How does a small helical protein grip a surface where oily side chains lie among charges and exposed backbone? The ABM domain-containing protein of Meira miltonrushii poses this problem at a site spanning helices, strands and loops. Covering nonpolar groups releases water, but any polar group covered with them needs a new partner.

Target sequence: MSLGPNFLGKTPGPDSGPFSAVANITAKSESDLKEIMPLLLAVQKNANSNNEPDCTEYKVIQAHDDPLAIVVYEQYNSADALSFHYNQEDFQKFAKAAGEKTSVAHLRFYKHITQ

Starting binder, 86 residues: EKITKDELMEILHKKLKKQLGKYLRGLLWFFIGKLLSIDKPEEITEFAREFAREAIENSDGIIDKEAFEEAIEEIIDMVIEYKKNN

A model of the two together, with the target as the first chain:
């Protein structure tokens, strides 16, 4: 399975409060990474801007021991904020390029532990 | 019949977008790109049907199951035919 068990849209319910997402993205090659990384960084810039006021964290990070292995740590105030993020032009451009250039793309959503 | 990869991707995206609620729309390009990266017809079929199964489960009855499964089977056929010709 190349997408993993949570990739296919088992999102927090519509009444969910803030939650986090962790995306694990491994490029198939260094040339593939060079093609998709600028697009992903554009996504990061837009997500951290006033264009996405309910995306409260978006950070692209690279594994120390595997330059092809990327993690994106994300936080959203609501499921609607997540849906809004996925409809941004920069995200769709990244996603259109990334599907065939990644060997791993797994996404999991995490509730915040309170108290 | 003789369409480009980009034209096929747009067609598949439109078909899936019509069938899905807002929760899955943003991830459709990843699914389409992954589907097009698979060479073996049996693996294309298995991958697409698992995607459909998970999408239906996540929709809790919002998606028209029969229409969606029919769209997925059409997509499988289109991808397999594309791969034969390209």
């Amino acid at each position: 399975m190349s997408l993993g068990p949570n990739f296919l849209g088992k999102t927090p319910g519509p009444d969910s409060g803030p939650f986090s997402a962790v995306a694990n993205i491994t490029a198939k090659s260094e040339s593939d990474l060079k093609e998709i990384m600028p697009l992903l960084l554009a996504v990061q810039k837009n997500a951290n801007s006033n264009n996405e006021p309910d995306c409260t964290e978006y950070k692209v990070i690279q594994a120390h021991d595997d330059p092809l292995a990327i993690v994106v740590y994300e936080q959203y105030n609501s499921a609607d904020a997540l849906s809004f993020h996925y409809n941004q032009e920069d995200f769709q451009k990244f996603a259109k390029a990334a599907g065939e250039k990644t060997s791993v793309a797994h996404l999991r959503f995490y509730k915040h532990i309170t108290q | 019949e003789k369409i480009t990869k980009d034209e096929l991707m747009e067609i598949l995206h439109k078909k899936l977008k019509k069938q899905l609620g807002k929760y899955l729309r943003g991830l459709l390009w990843f699914f389409i790109g992954k589907l097009l990266s698979i060479d073996k017809p049996e693996e294309i079929t298995e991958f697409a049907r698992e995607f459909a199964r998970e999408a239906i489960e996540n929709s809790d009855g919002i998606i028209d199951k029969e229409a969606f499964e029919e769209a997925i089977e059409e997509i499988i056929d289109m991808v397999i035919e594309y791969k034969k010709n390209n």

All structures and binding outcomes here are a computer model's predictions, not measurements. Each variant edits the best design so far and is compared with it.

## Variant 1: Phe30

Problem: On the binder's second helix, Phe30 touches target Phe7, Phe94, Ala95, Ala98 and Ala105. What does changing phenylalanine 30 to isoleucine do?

Solution: Predicted binding is about the same, and the edit is not kept. Ile30 retains only the Ala95 contact. A smaller nonpolar group may suffice, or contacts gained elsewhere may compensate.

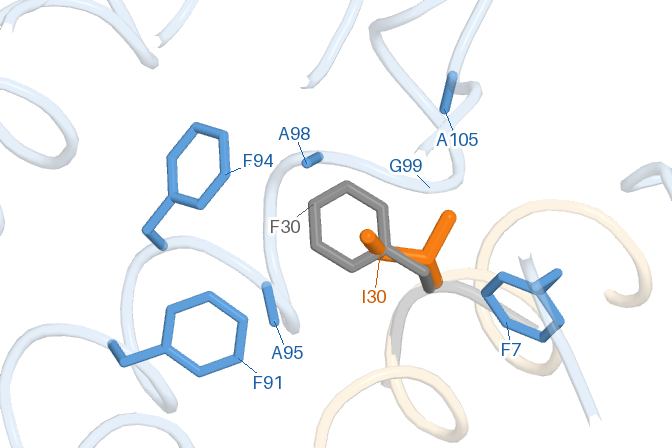
Phenylalanine 30 to isoleucine near target Phe7, Ala95 and Ala105, with the old side chain gray, the new one orange and target residues blue. Throughout, dashed lines are the polar contacts of just the one model drawn; a bond that most other predictions lack is treated as absent in the text.

## Variant 2: Leu24

Problem: Leu24, on the same helix, rests against target Leu8. Does changing leucine 24 to valine matter?

Solution: The edit is computed to be roughly neutral, so leucine stays. The shorter Val24 has no lasting target contact, suggesting that this touch on Leu8 contributes little.

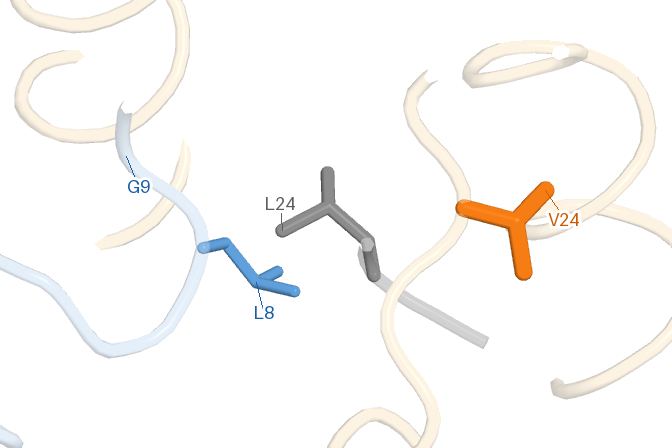
Leucine 24 to valine beside target Leu8 and Gly9.

## Variant 3: Trp29 and Phe47

Problem: Trp29, on the second helix, lies against target Gln92, Ala95 and Lys96. Phe47, on the third, meets target Met1 and Leu3. What follows from tryptophan 29 to glutamate with phenylalanine 47 to tryptophan?

Solution: By the model, this variant is far less likely to bind, and it is dropped. Glu29 loses Gln92, and binder Glu10 loses its salt bridge to Lys96. Trp47 leaves Met1 but keeps Leu3 and hydrogen bonds to its backbone. Either edit could be responsible.

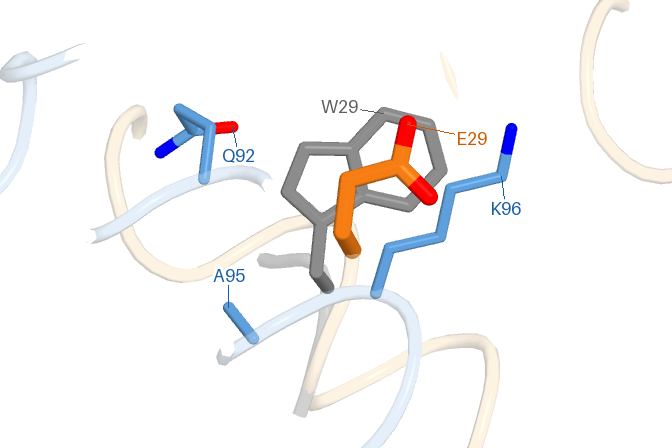
Tryptophan 29 to glutamate beside target Gln92, Ala95 and Lys96.

## Variant 4: Phe51 and Glu54

Problem: On the third helix, Phe51 has no consistent target partner, and Glu54 only grazes target Pro5 and Leu8. What about phenylalanine 51 to leucine with glutamate 54 to serine?

Solution: The pair is predicted to improve binding, and both edits carry forward. Leu51 meets target Phe7, which binder Leu27 releases, while Ser54 just brushes Leu8. Leucine may fit this nonpolar loop more easily, although this variant cannot separate the edits.

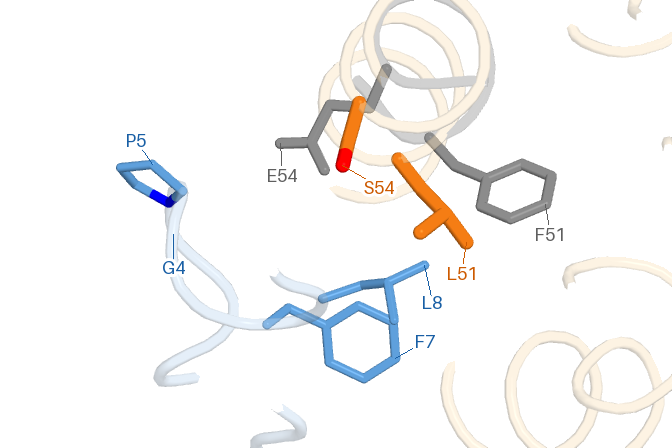
Phenylalanine 51 to leucine and glutamate 54 to serine near target Pro5, Phe7 and Leu8.

## Variant 5: Trp29

Problem: Binder Trp29 now touches target Ala95 and Lys96. How does tryptophan 29 to glutamate fare alone?

Solution: It is computed to be unfavorable, and tryptophan stays. Glu29 touches only Lys96, and binder Glu10 again loses its salt bridge there. A negative charge near lysine apparently cannot replace a broad ring lying along the target helix.

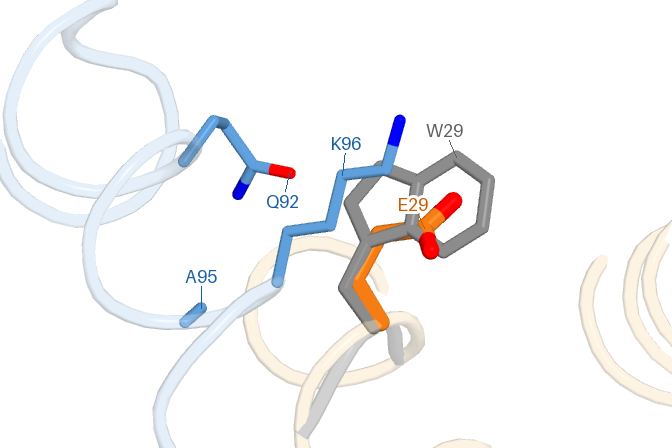
Tryptophan 29 to glutamate with target Gln92, Ala95 and Lys96.

## Variant 6: Ser37

Problem: Ser37, on the second helix, sits against target Glu100. What happens on changing serine 37 to aspartate?

Solution: The model makes binding less likely, so serine remains. Asp37 gains a salt bridge to target Lys28 but still touches Glu100, and binder Asn58 loses a hydrogen bond to target Thr11. Repulsion between the two carboxylates may outweigh the new bridge.

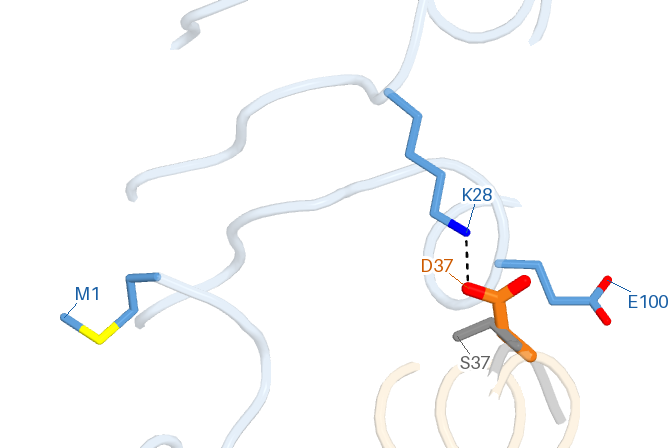
Serine 37 to aspartate near target Lys28 and Glu100.

## Variant 7: Asn58

Problem: From a binder loop, Asn58 hydrogen bonds to the backbone of target Gly9 and Thr11 and touches Lys10. What does asparagine 58 to glutamate do?

Solution: The edit is predicted to impair binding and is discarded. Glu58 merely skims the target loop. The likely reason is that asparagine's amide can donate hydrogen bonds to backbone carbonyls, whereas a carboxylate can only accept them.

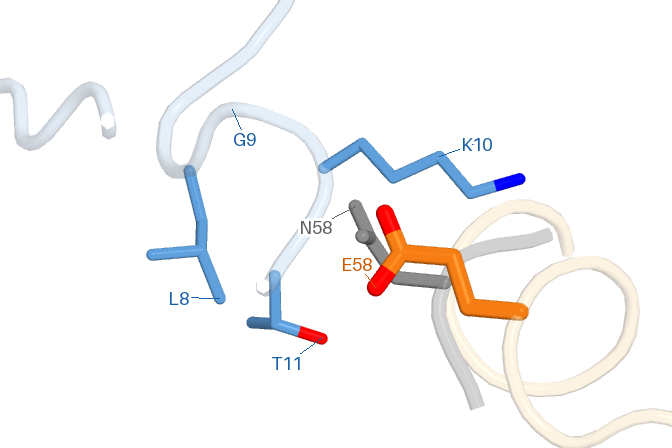
Asparagine 58 to glutamate beside target Gly9, Lys10 and Thr11.

## Variant 8: Met9

Problem: Met9, on the first helix, scarcely reaches target Lys96. What comes of methionine 9 to tyrosine?

Solution: This edit is computed to be favorable and joins the best design so far. Tyr9 lies against target Lys96 and Glu100 and hydrogen bonds to the latter, though binder Asn58 loses its bond to target Thr11. Tyrosine probably suits these charged residues because its ring covers their carbon stems while its hydroxyl meets a charged tip.

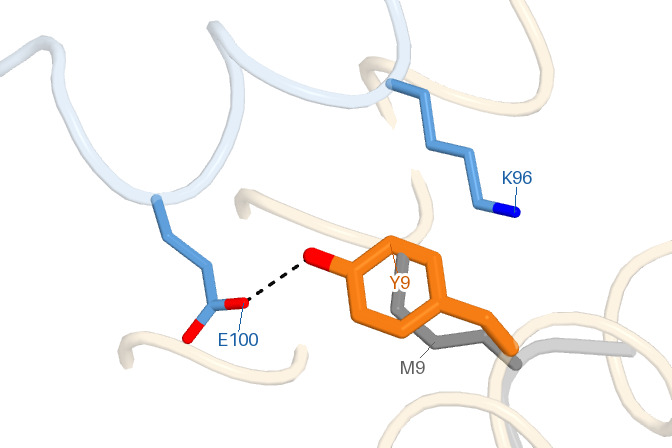
Methionine 9 to tyrosine beside target Lys96 and Glu100.

## Variant 9: Phe30

Problem: Binder Phe30 now contacts target Phe7, Ala95, Ala98, Gly99 and Ala105. What is the effect of phenylalanine 30 to glutamate?

Solution: Binding is predicted to be greatly impaired, so phenylalanine stays. Glu30 keeps only Gly99, and binder Gly26 and Trp29 lose hydrogen bonds to target Gln92. Since isoleucine is tolerated in the starting design, the trouble is probably a charge in a nonpolar patch more than the missing ring.

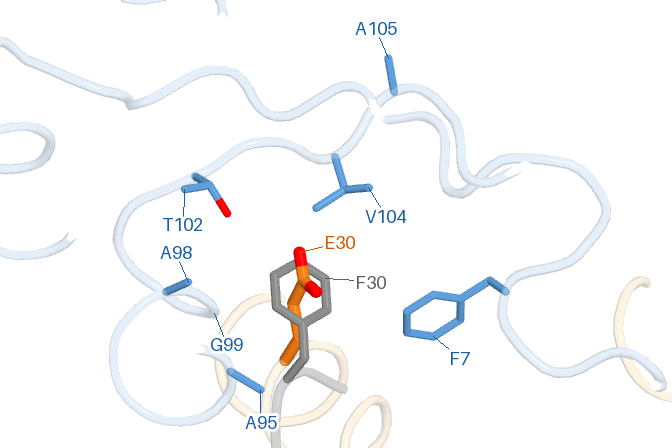
Phenylalanine 30 to glutamate among target Phe7, Ala95, Ala98, Gly99 and Ala105.

## Variant 10: Lys22 and Lys34

Problem: On the second helix, Lys22 touches target Ser83, and its backbone hydrogen bonds to target Asn87. Lys34 touches target Met1 and Gly99 and bonds to the backbone of target Thr102. What about lysine 22 to arginine with lysine 34 to arginine?

Solution: Together they are computed to be unfavorable, and neither is kept. Arg22 trades the Asn87 bond for a salt bridge to target Asp80, Arg34 loses Met1, and binder Tyr9 leaves target Lys96. Charge is unchanged, so shape may matter at one or both positions.

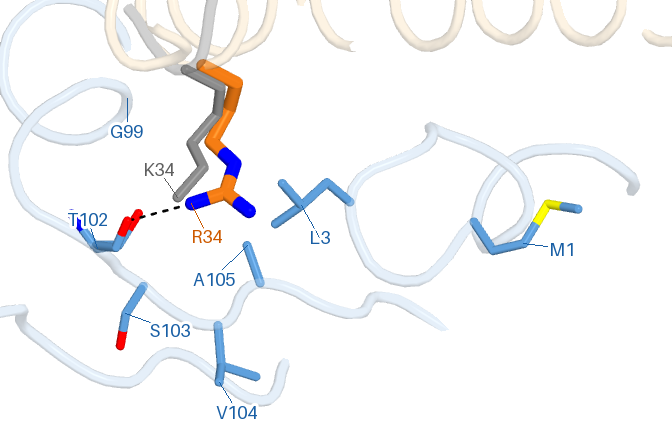
Lysine 34 to arginine near target Met1, Gly99 and Thr102.

## Variant 11: Lys22 and Leu24

Problem: Binder Lys22 meets target Ser83 and Asn87, while binder Leu24 meets target Leu8. How does lysine 22 to arginine fare with leucine 24 to glutamate?

Solution: The variant is less likely to bind, by the model, and is set aside. Arg22 hardly reaches Ser83, Glu24 shifts to target Tyr86, and binder Gly26 swaps its hydrogen bond from target Gln92 to Tyr86. The helix may sit less well, but neither edit is tested alone.

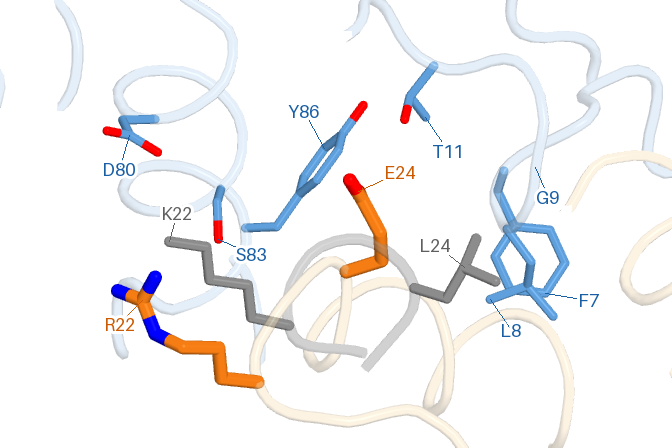
Lysine 22 to arginine and leucine 24 to glutamate near target Leu8, Ser83 and Tyr86.

## Variant 12: Leu51

Problem: Binder Leu51 now rests on target Leu3 and Leu8. What does leucine 51 to lysine do?

Solution: The edit is computed to be strongly unfavorable, and leucine remains. Lys51 only grazes target Gly4 and Leu8, and contacts along the binder's second helix rearrange. A charged amine is probably a poor partner for the target's leucines, which cannot replace the water around it.

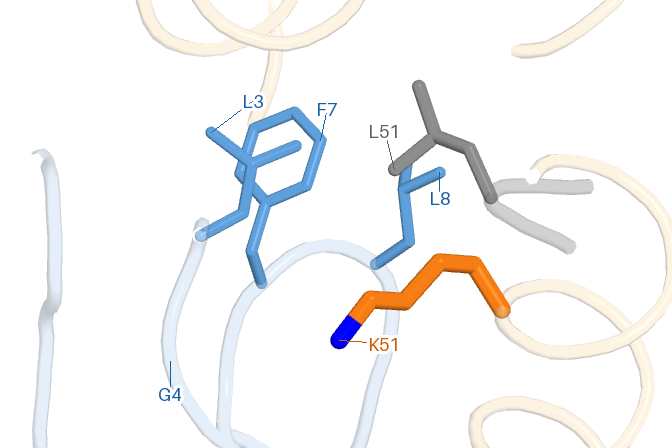
Leucine 51 to lysine near target Leu3, Gly4 and Leu8.

## Variant 13: Lys5 and Phe31

Problem: Lys5, on the first helix, forms a salt bridge with target Glu100. Phe31, on the second, has no regular target contact. What follows from lysine 5 to alanine with phenylalanine 31 to histidine?

Solution: The pair is predicted to impair binding severely and is dropped. Ala5 loses Glu100, while His31 touches target Leu8. Binder Tyr9 loses its hydrogen bond to Glu100, and binder Glu10 its bridge to target Lys96. The first helix may have lost an anchor, or histidine may disturb the binder's own packing.

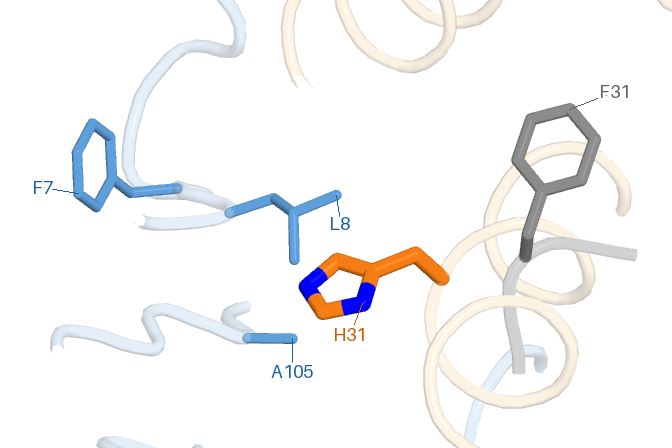
Phenylalanine 31 to histidine near target Phe7, Leu8 and Ala105.

## Variant 14: Ala55

Problem: Ala55, on the third helix, lightly brushes target Leu8. What happens with alanine 55 to glutamine?

Solution: Binding becomes less likely in the model, so alanine stays. Gln55 makes fuller contact with Leu8, while binder Gly26 loses its hydrogen bond to target Gln92. A larger, polar group may crowd this spot, though the contacts do not settle the cause.

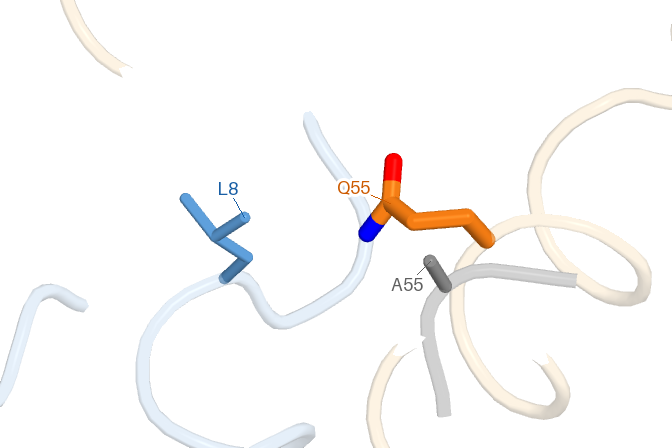
Alanine 55 to glutamine beside target Leu8.

## Variant 15: Leu51

Problem: Binder Leu51 touches target Leu3 and Leu8. With Ser54 in place, what does leucine 51 to phenylalanine, the starting residue, do?

Solution: The reversal is predicted to impair binding and is not kept. Phe51 meets target Phe7 instead of the two leucines, and binder Tyr9 leaves target Lys96. This isolates a preference for leucine, perhaps because it fits the loop better than a rigid ring.

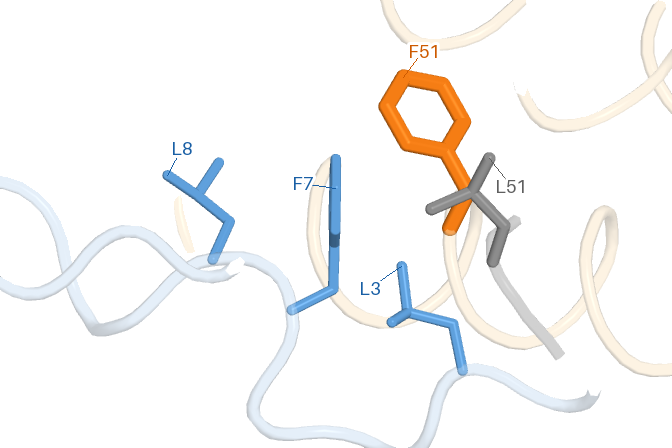
Leucine 51 to phenylalanine near target Leu3, Phe7 and Leu8.

## Variant 16: Tyr23

Problem: Tyr23, on the second helix, touches target Ala79. What comes of tyrosine 23 to leucine?

Solution: By the model, this variant is more likely to bind, and the edit is kept. Leu23 nestles against target Thr11, Leu82 and Tyr86, while binder Lys34 and Asn58 gain hydrogen bonds to target Thr102 and Thr11, respectively. The compact side chain probably fits better between the target's loop and helix.

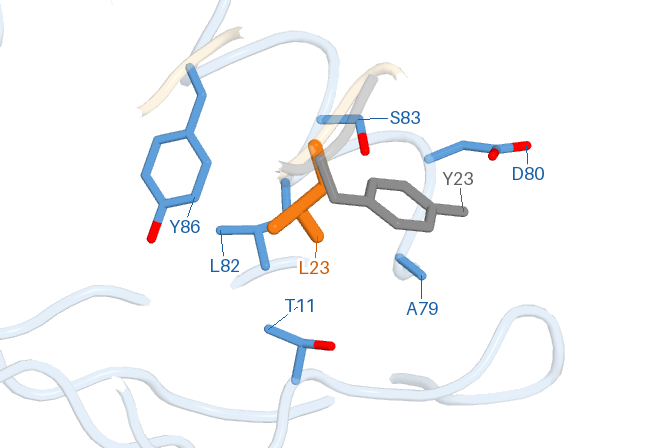
Tyrosine 23 to leucine among target Thr11, Ala79, Leu82 and Tyr86.

## What this target wants

The overall best is variant 16, predicted to be far more likely to bind than the start. It carries methionine 9 to tyrosine, tyrosine 23 to leucine, phenylalanine 51 to leucine and glutamate 54 to serine.

Final sequence: EKITKDELYEILHKKLKKQLGKLLRGLLWFFIGKLLSIDKPEEITEFARELARSAIENSDGIIDKEAFEEAIEEIIDMVIEYKKNN

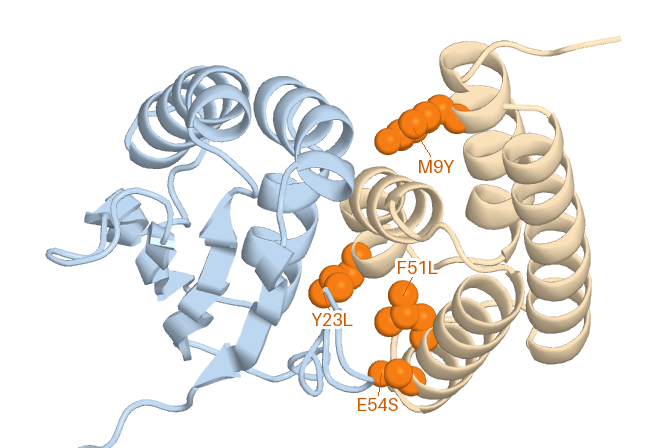
The final complex, with the target pale blue, the binder pale orange and side chains that differ from the start as orange spheres.

The predictions favor a nonpolar center on the binder's second helix: leucine at 23 against target Leu82 and Tyr86, tryptophan at 29 along target Ala95 and Lys96, and a hydrophobic residue at 30. Binder Leu27 also sits in this center but is untested. On the third helix, they favor leucine at 51 over phenylalanine or lysine, while Ser54's own contribution is unknown.

Around that center, they favor matched polar partners: binder Tyr9 for target Glu100, and binder Asn58 for the target's loop backbone. The binder's lysines at 5, 22 and 34 look worth keeping, though that evidence comes only from paired edits.

They disfavor glutamate at binder positions 29, 30 and 58, aspartate at 37 and glutamine at 55. Above all, they favor keeping charge away from the nonpolar patches facing positions 30 and 51.